# A nanobody against a phage gp6-like connector protein

The binder covers a surface of helices and loops, where acidic side chains lie among nonpolar patches. That surface belongs to a phage gp6-like head-tail connector protein from Burkholderiales, possibly a single domain of it.

Target sequence: MTTLQQAKDHLRVDGDDEDTLIGSMIDAATQAALDYLNLDAIPDPVPAPVEAAILLQVGDLYANREAGGDKQYFTNETYRRLLDPYREMGV

Starting nanobody: QVQLVESGGGSVQAGGSLRLSCAASGSISSFNFVGWYRQAPGKQRELVAAIFQYGVTKYADFVKGRFTISRDNAKNTVYLQMNSLKPEDTAVYYCKAYTYPWGSGSRVYHYWGQGTQVTVSS

A model of the two together, with the target as the first chain:
Amino acid sequence: MTTLQQAKDHLRVDGDDEDTLIGSMIDAATQAALDYLNLDAIPDPVPAPVEAAILLQVGDLYANREAGGDKQYFTNETYRRLLDPYREMGV
Amino acid sequence: QVQLVESGGGSVQAGGSLRLSCAASGSISSFNFVGWYRQAPGKQRELVAAIFQYGVTKYADFVKGRFTISRDNAKNTVYLQMNSLKPEDTAVYYCKAYTYPWGSGSRVYHYWGQGTQVTVSS
Repeated sequence: MTTLQQAKDHLRVDGDDEDTLIGSMIDAATQAALDYLNLDAIPDPVPAPVEAAILLQVGDLYANREAGGDKQYFTNETYRRLLDPYREMGV
Repeated sequence: QVQLVESGGGSVQAGGSLRLSCAASGSISSFNFVGWYRQAPGKQRELVAAIFQYGVTKYADFVKGRFTISRDNAKNTVYLQMNSLKPEDTAVYYCKAYTYPWGSGSRVYHYWGQGTQVTVSS
């Protein structure tokens, strides 16, 4: 999966031991982006800022994976700046 | 060319259960998203439930814990277990999948099934 390998490269993770965990984080970040955009699919063609926002969120989830189990998605200024231009694309 | 074929629809009394199946002609695990949509007469098509590539699920608010989406990769099939059915669940249910290659500017490829009728009597 190109998405899984891109996430692992972003996180600087070698090996496959965390593939299931990282995969679930990609899904969660993708779902969160679609919910923020109010869309049922990634915009066509795929915007680079949307992919960057998904990777940003995966990074946040991975950094907090051992900090106490809080699965809340963090929305920060960078995330909003990446996604806000696309919120009306599928509406 | 990927094809999606729905089955499992039918007529039931309110409070009953149905299990819908969406069988794919290709590897179901290669899709970024597989979901169920429904459309009642005179209504817009709406998302019911989805399963993402790595198993995370999403449900519409109206589901309220009554439906469960699942995937069996060995059978290339996504299921929708529908419990506690209500007359307002009456609709044609469609399976949808999409995928895209990772990378800026990639196209999103969408695939739809033909639909299966669900009818819930009072």

All structures and outcomes here are computed, and none is measured. Numbering runs sequentially along each chain, without an antibody scheme.

The binder's CDR2 lies against the target helix bearing Asp27, while CDR3 reaches from the loop around Asp40 and Asp44 to Thr3 and Glu51. Every mutation is in the binder, and each mutant is built on and compared with the running best, initially the starting nanobody.

## CDR3 and its CDR2 neighbours

Q: Binder Tyr98 rests on target Ala41, while Val108 packs against target Asp44 and hydrogen-bonds to it through its backbone. What does p.Tyr98Phe/p.Val108Asn do?

A: Predicted affinity decreases sharply, and no reliable pose emerges. Losing the hydroxyl or making a nonpolar contact polar could be responsible, and the pair cannot be separated.

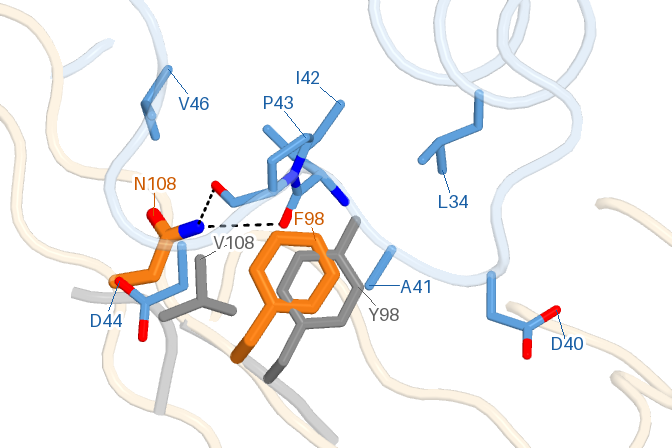
Close-up of p.Tyr98Phe/p.Val108Asn with target Asp40, Ala41 and Asp44; close-ups show old side chains in gray, new ones in orange and target residues in blue. The close-ups each come from a single predicted structure, whose polar contacts are dashed; only those that persist from model to model count as bonds in the text.

Q: Binder Tyr54 lies on target Gly23, Ile26 and Asp27, its backbone bonded to Asp27. How does p.Tyr54His/p.Val108Tyr fare, which also replaces the valine on Asp44?

A: It is a far poorer predicted binder, with an uncertain placement. Histidine may cover the helix less well, or tyrosine may crowd the loop.

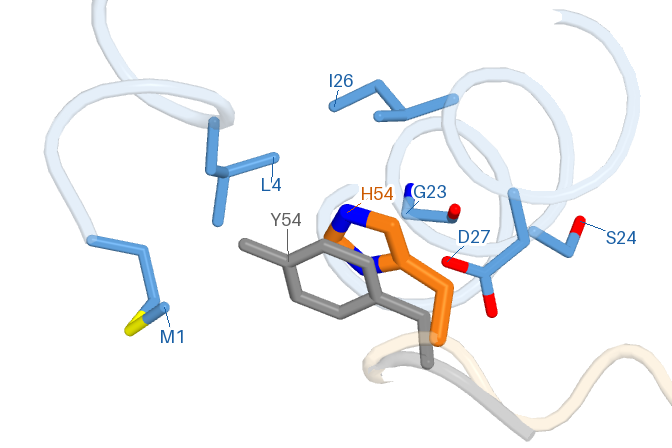
p.Tyr54His laid onto the earlier pose, with target Gly23, Ile26 and Asp27.

Q: Binder Trp102 sits against target Thr3, Gln6, Glu51 and Leu55. What follows from p.Trp102Phe?

A: Predicted affinity is about unchanged, and the running best stays. Phenylalanine touches the same residues, suggesting that a single ring suffices. Elsewhere, binder Tyr37 loses its hydrogen bond to target Asp40.

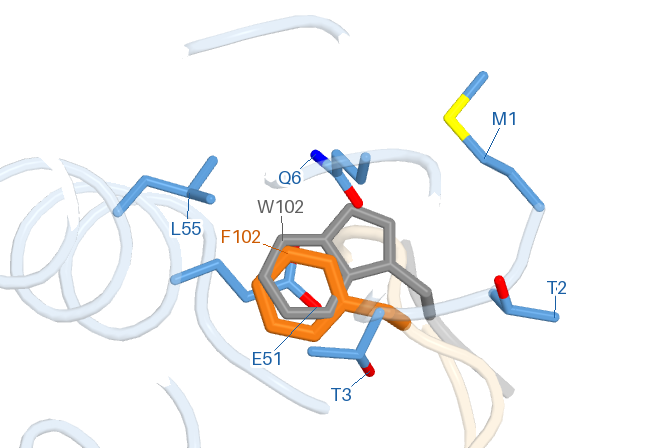
p.Trp102Phe among target Thr3, Gln6, Glu51 and Leu55.

Q: Binder Arg107 forms a salt bridge with target Asp44, which Val108 also contacts. What is the effect of p.Arg107Tyr/p.Val108Ile?

A: The pair is predicted to weaken binding greatly, leaving no dependable pose. Tyrosine cannot supply the positive charge, a plausible cause, though the larger isoleucine may contribute.

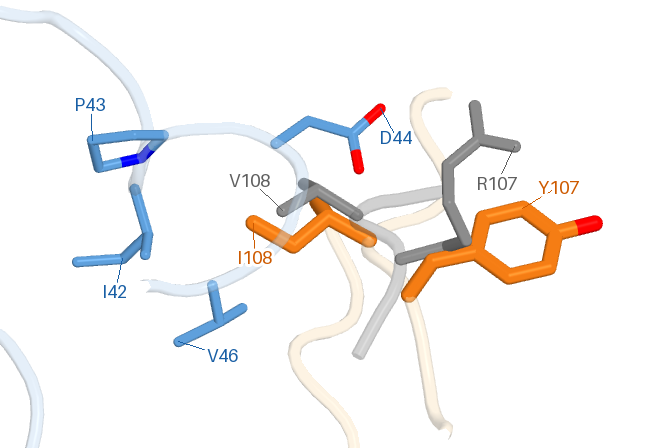
p.Arg107Tyr/p.Val108Ile laid onto the earlier pose, with target Pro43, Asp44 and Val46.

Q: Binder Phe52 spreads over target Asp27, Thr30, Gln31 and Leu34, and Tyr98 meets Ala41. What happens with p.Phe52Ile/p.Tyr98Lys?

A: This mutant is predicted to bind more weakly. It adopts a different pose, with Ile52 on target Asp35 and Tyr36, and Lys98 in a salt bridge with Asp35. The new charge pair apparently cannot make up for the original arrangement.

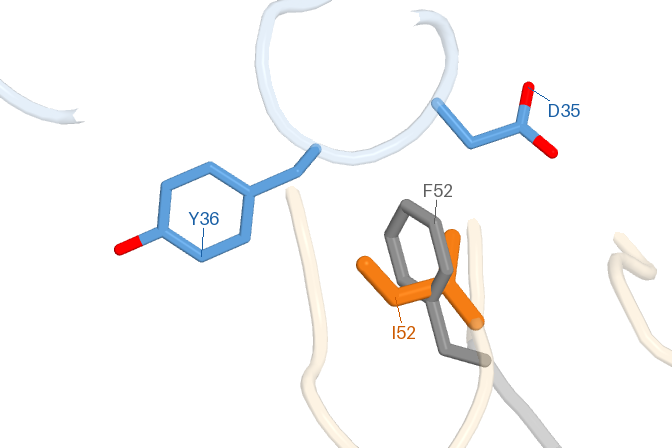
p.Phe52Ile with target Asp35 and Tyr36, the old binder laid onto the new pose.

## The target's aspartates and amino terminus

Q: Binder Phe33, in CDR1, only grazes target Asp40. What does p.Phe33Asn do?

A: Predicted affinity falls steeply, and the model finds no convincing pose. So slight a contact does not explain the loss. Perhaps a longer side chain here helps support the binder's own loops.

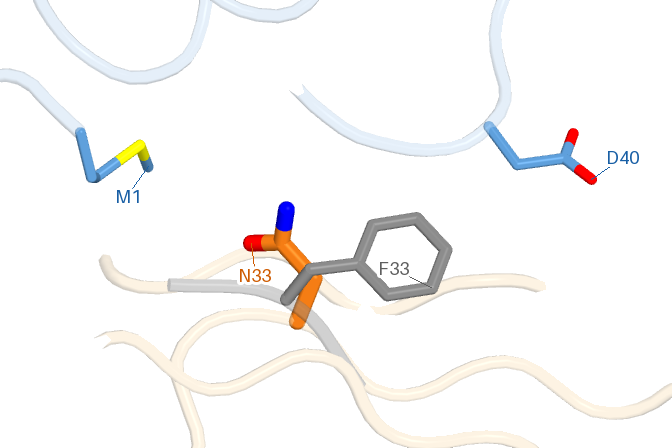
p.Phe33Asn with target Met1 and Asp40.

Q: Binder Ser29 has no consistent target contact, whereas Arg107 pairs with target Asp44. How does p.Ser29Asp/p.Arg107Glu compare?

A: It is a much poorer predicted binder, without a trustworthy pose. Glutamate would put a negative charge beside Asp44, and both mutations add acid opposite an acidic target. Repulsion is a reasonable inference.

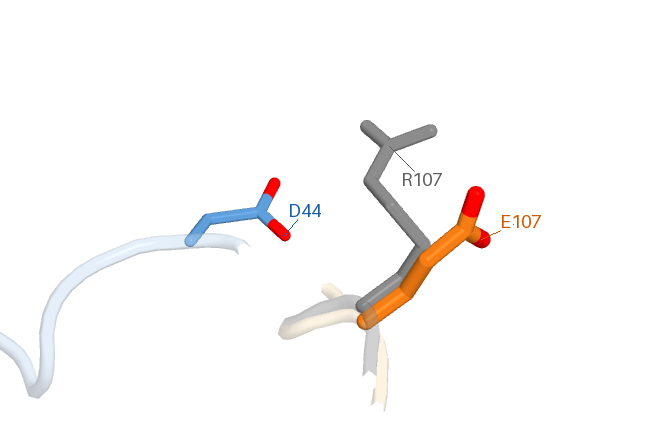
p.Arg107Glu with target Asp44.

Q: Binder Val56 touches target Ser24 and Asp27, with a backbone hydrogen bond to the latter. What results from p.Val56Lys/p.Arg107Lys, which also changes Asp44's partner?

A: The mutant is predicted to bind far more weakly, and its position is unresolved. Keeping a positive charge at 107 is not enough in this pair. Arginine's shape may matter, or Lys56 may fit badly against the helix.

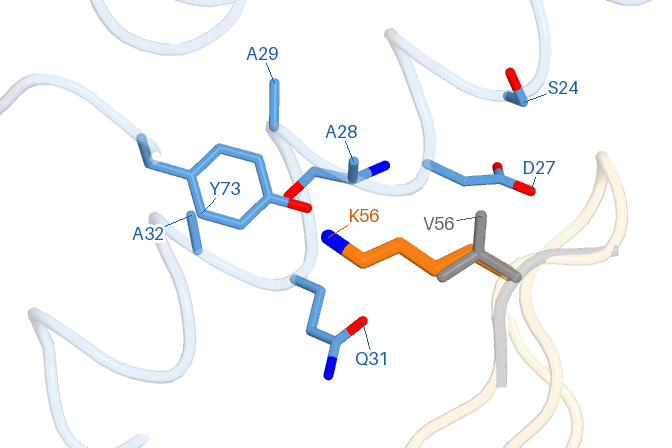
p.Val56Lys laid onto the earlier pose, with target Ser24, Asp27 and Gln31.

Q: Binder Pro101, in CDR3, makes no lasting contact with the target. What does p.Pro101Arg bring?

A: Predicted affinity increases, and this mutant becomes the running best. Arg101 packs against target Met1 and binder Tyr100 gains target Thr3. Meanwhile binder Ser104 lets go of Ala48 and Glu51, and Tyr37 loses its bond to Asp40. Arginine's reach, or the backbone freedom gained by removing proline, may let the loop settle toward the target's amino terminus.

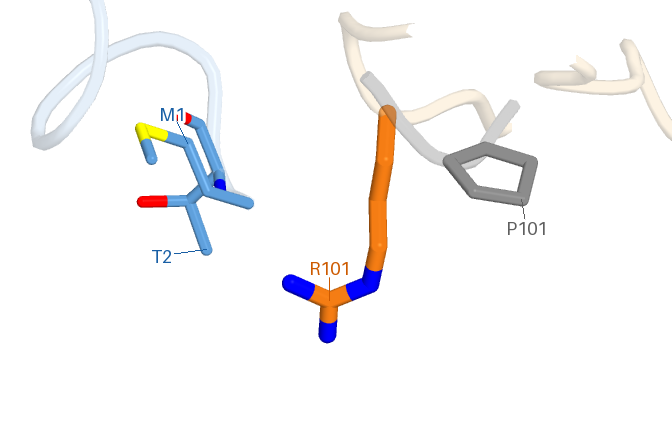
p.Pro101Arg with target Met1 and Thr2.

## The Asp27 helix and the Asp40 loop

Q: With Arg101 in place, binder Tyr54 covers target Gly23 and Asp27 and keeps its backbone bond to Asp27. What about p.Tyr54Asp?

A: A large decrease in predicted affinity follows, with no secure pose. Glycine leaves an open patch on the helix that a broad ring can cover. Aspartate probably forfeits that packing while bringing like charges together.

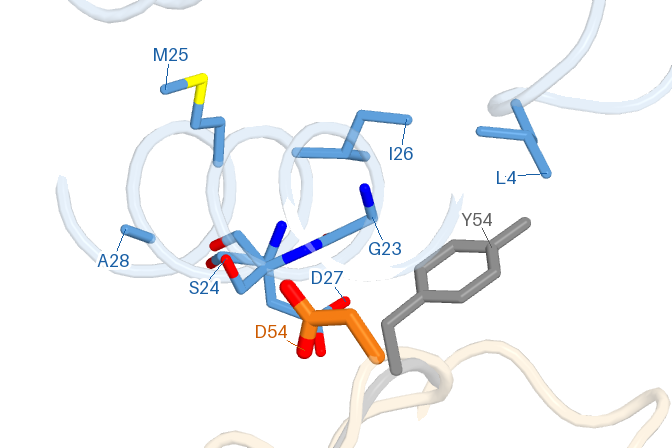
p.Tyr54Asp laid onto the earlier pose, with target Gly23, Ser24 and Asp27.

Q: Binder Phe52 still lies across target Asp27, Thr30, Gln31 and Leu34, and Tyr98 on Ala41. How does p.Phe52His/p.Tyr98Ile fare?

A: These mutations are predicted to weaken binding severely, and no pose is well supported. Histidine is smaller and more polar than phenylalanine and may suit the helix face poorly, although this mutant alone cannot apportion the loss.

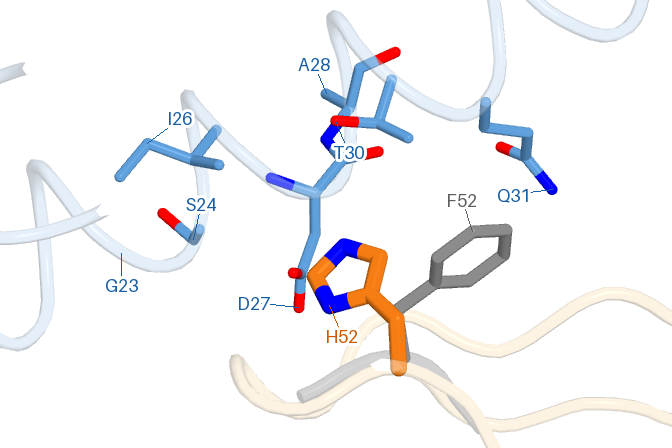
p.Phe52His laid onto the earlier pose, with target Asp27, Thr30 and Gln31.

Q: Binder Phe33 is only just in reach of target Asp40, next to Tyr98's contact with Ala41. What does p.Phe33Lys/p.Tyr98Ile do?

A: The result is a better predicted binder, and both mutations join Arg101 in the running best. Lys33 forms a salt bridge with Asp40 and a hydrogen bond to its backbone, while Ile98 merely brushes Asp40 and Ala41. Binder Tyr37 and Lys96 also engage Asp40, and Asn32 bonds to target Thr3. Arg101 loses Met1, Tyr100 loses its packing on target Val46, and Ser106 loses its backbone pairing with that residue.

Lysine offers length and charge that asparagine lacked, a likely benefit, though it is never tested alone. Ile98 is tolerated here, which points toward His52 as the previous mutant's difficulty.

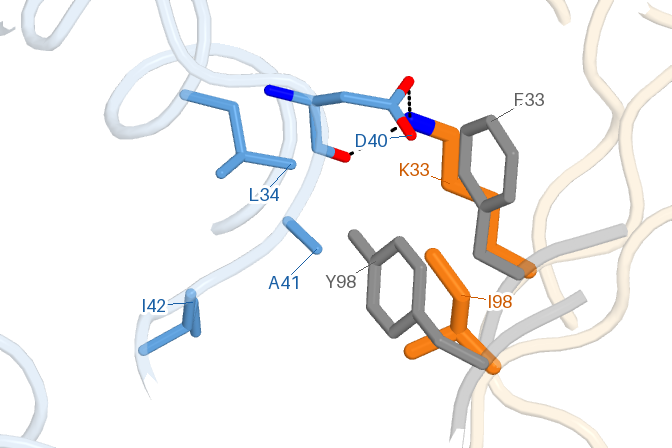
p.Phe33Lys/p.Tyr98Ile with target Leu34, Asp40 and Ala41.

Q: Binder Tyr100 now packs on target Ile42 and hydrogen-bonds to its backbone. What follows from p.Tyr100Val?

A: Predicted affinity decreases greatly, and the complex has no clear pose. Valine has no hydroxyl and is probably too short to fill the ring's place.

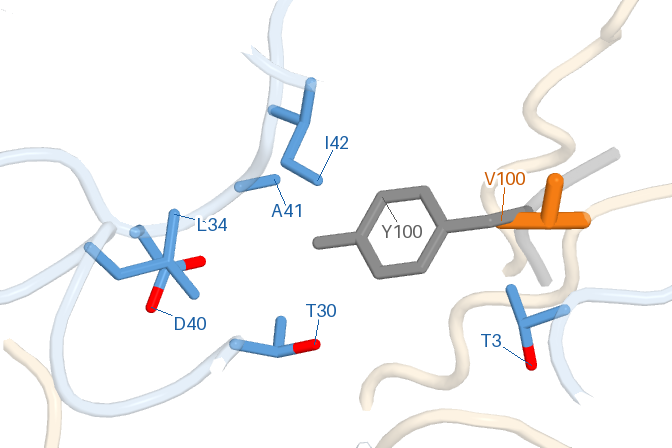
p.Tyr100Val laid onto the earlier pose, with target Thr3, Leu34 and Ile42.

Q: Binder Tyr54 now touches target Thr20, Gly23 and Asp27, its backbone still bonded to Asp27. What is the effect of p.Tyr54Lys?

A: The mutant is predicted to bind much more weakly and cannot be placed reliably. Since both charges do badly here, as does the mutant carrying histidine, the tyrosine ring's packing seems to matter more than complementing Asp27's charge.

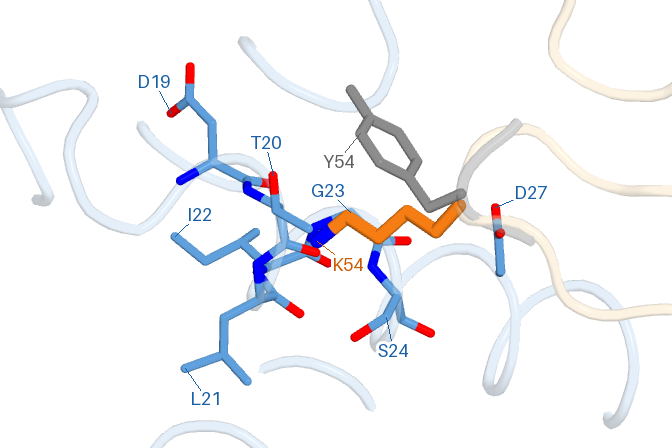
p.Tyr54Lys laid onto the earlier pose, with target Thr20, Gly23 and Asp27.

## CDR3 around target Val46

Q: Binder Ser106 touches target Val46 and hydrogen-bonds to its backbone. How does p.Ser106Tyr compare?

A: It is predicted to weaken binding substantially. Tyr106 makes a backbone-to-backbone bond with Val46, but hydrogen bonds vanish between binder Asn32 and target Thr3, Tyr100 and Ile42, and Trp102 and Met1. The bulky ring may displace CDR3, with effects well beyond its own position.

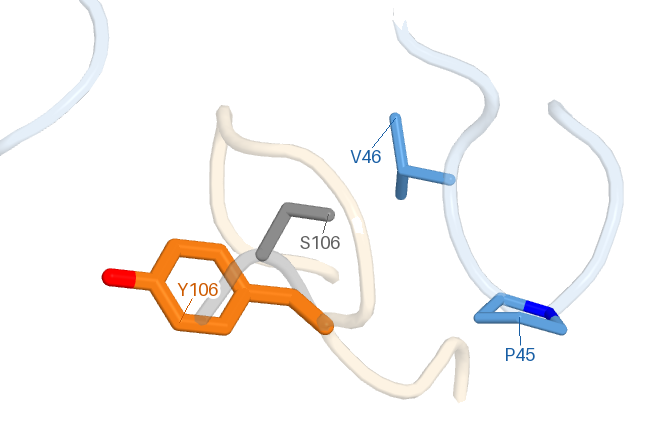
p.Ser106Tyr with target Pro45 and Val46.

Q: Binder Lys96 has a salt bridge with target Asp40. Trp102 pairs with the backbone of target Met1 and packs on Thr3, Gln6, Val46, Glu51, Ile54 and Leu55. What does p.Lys96Ala/p.Trp102Phe do?

A: Predicted affinity increases, and both mutations are kept. Ala96 has no stable target contact, while Phe102 retains the tryptophan's partners. Binder Tyr54 gains target Leu4, Tyr100 regains Val46 and Arg101 regains Met1, although the Asn32 and Tyr100 hydrogen bonds disappear.

With Lys33 already on Asp40, another lysine may be redundant or crowding. The earlier neutral result for p.Trp102Phe fits that reading, but comes from a different background, so neither mutation can take sole credit.

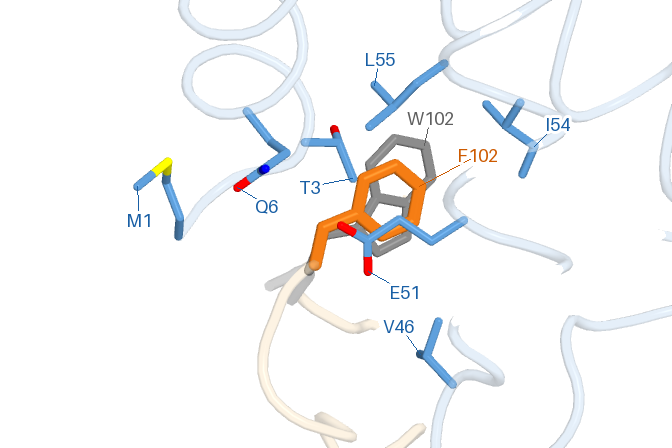
p.Trp102Phe among target Met1, Thr3, Gln6, Val46, Glu51, Ile54 and Leu55.

## The whole interface

The best design overall carries p.Phe33Lys/p.Lys96Ala/p.Tyr98Ile/p.Pro101Arg/p.Trp102Phe. It is a far better predicted binder than the starting nanobody, and its interface is modelled with confidence.

Final sequence: QVQLVESGGGSVQAGGSLRLSCAASGSISSFNKVGWYRQAPGKQRELVAAIFQYGVTKYADFVKGRFTISRDNAKNTVYLQMNSLKPEDTAVYYCAAITYRFGSGSRVYHYWGQGTQVTVSS

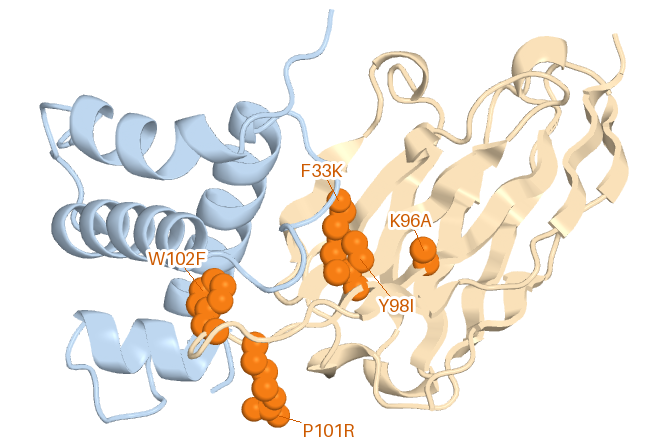
The final complex, with the target pale blue, the binder pale orange and side chains that differ from the start as orange spheres.

Along the target helix, the predictions favor aromatic rings at binder positions 52 and 54. The backbone of binder residues 54 to 56 bonds to target Asp27, and Lys58 pairs with target Asp35.

On the target's acidic loop, they favor well-placed positive charges: binder Lys33, supported by Tyr37, at Asp40, and Arg107 beside Val108 at Asp44. Positions 107 and 108 are only changed alongside others, so their individual needs are less certain. With Lys33 present, alanine at 96 and isoleucine at 98 serve.

Toward the target's amino terminus and Val46, the predictions favor tyrosine at binder position 100, arginine at 101, an aromatic ring at 102 and a small serine at 106. They argue against charge at 54, asparagine at 33, shrinking 100 or enlarging 106, and, more tentatively, against replacing Phe52, Val56, Arg107 or Val108.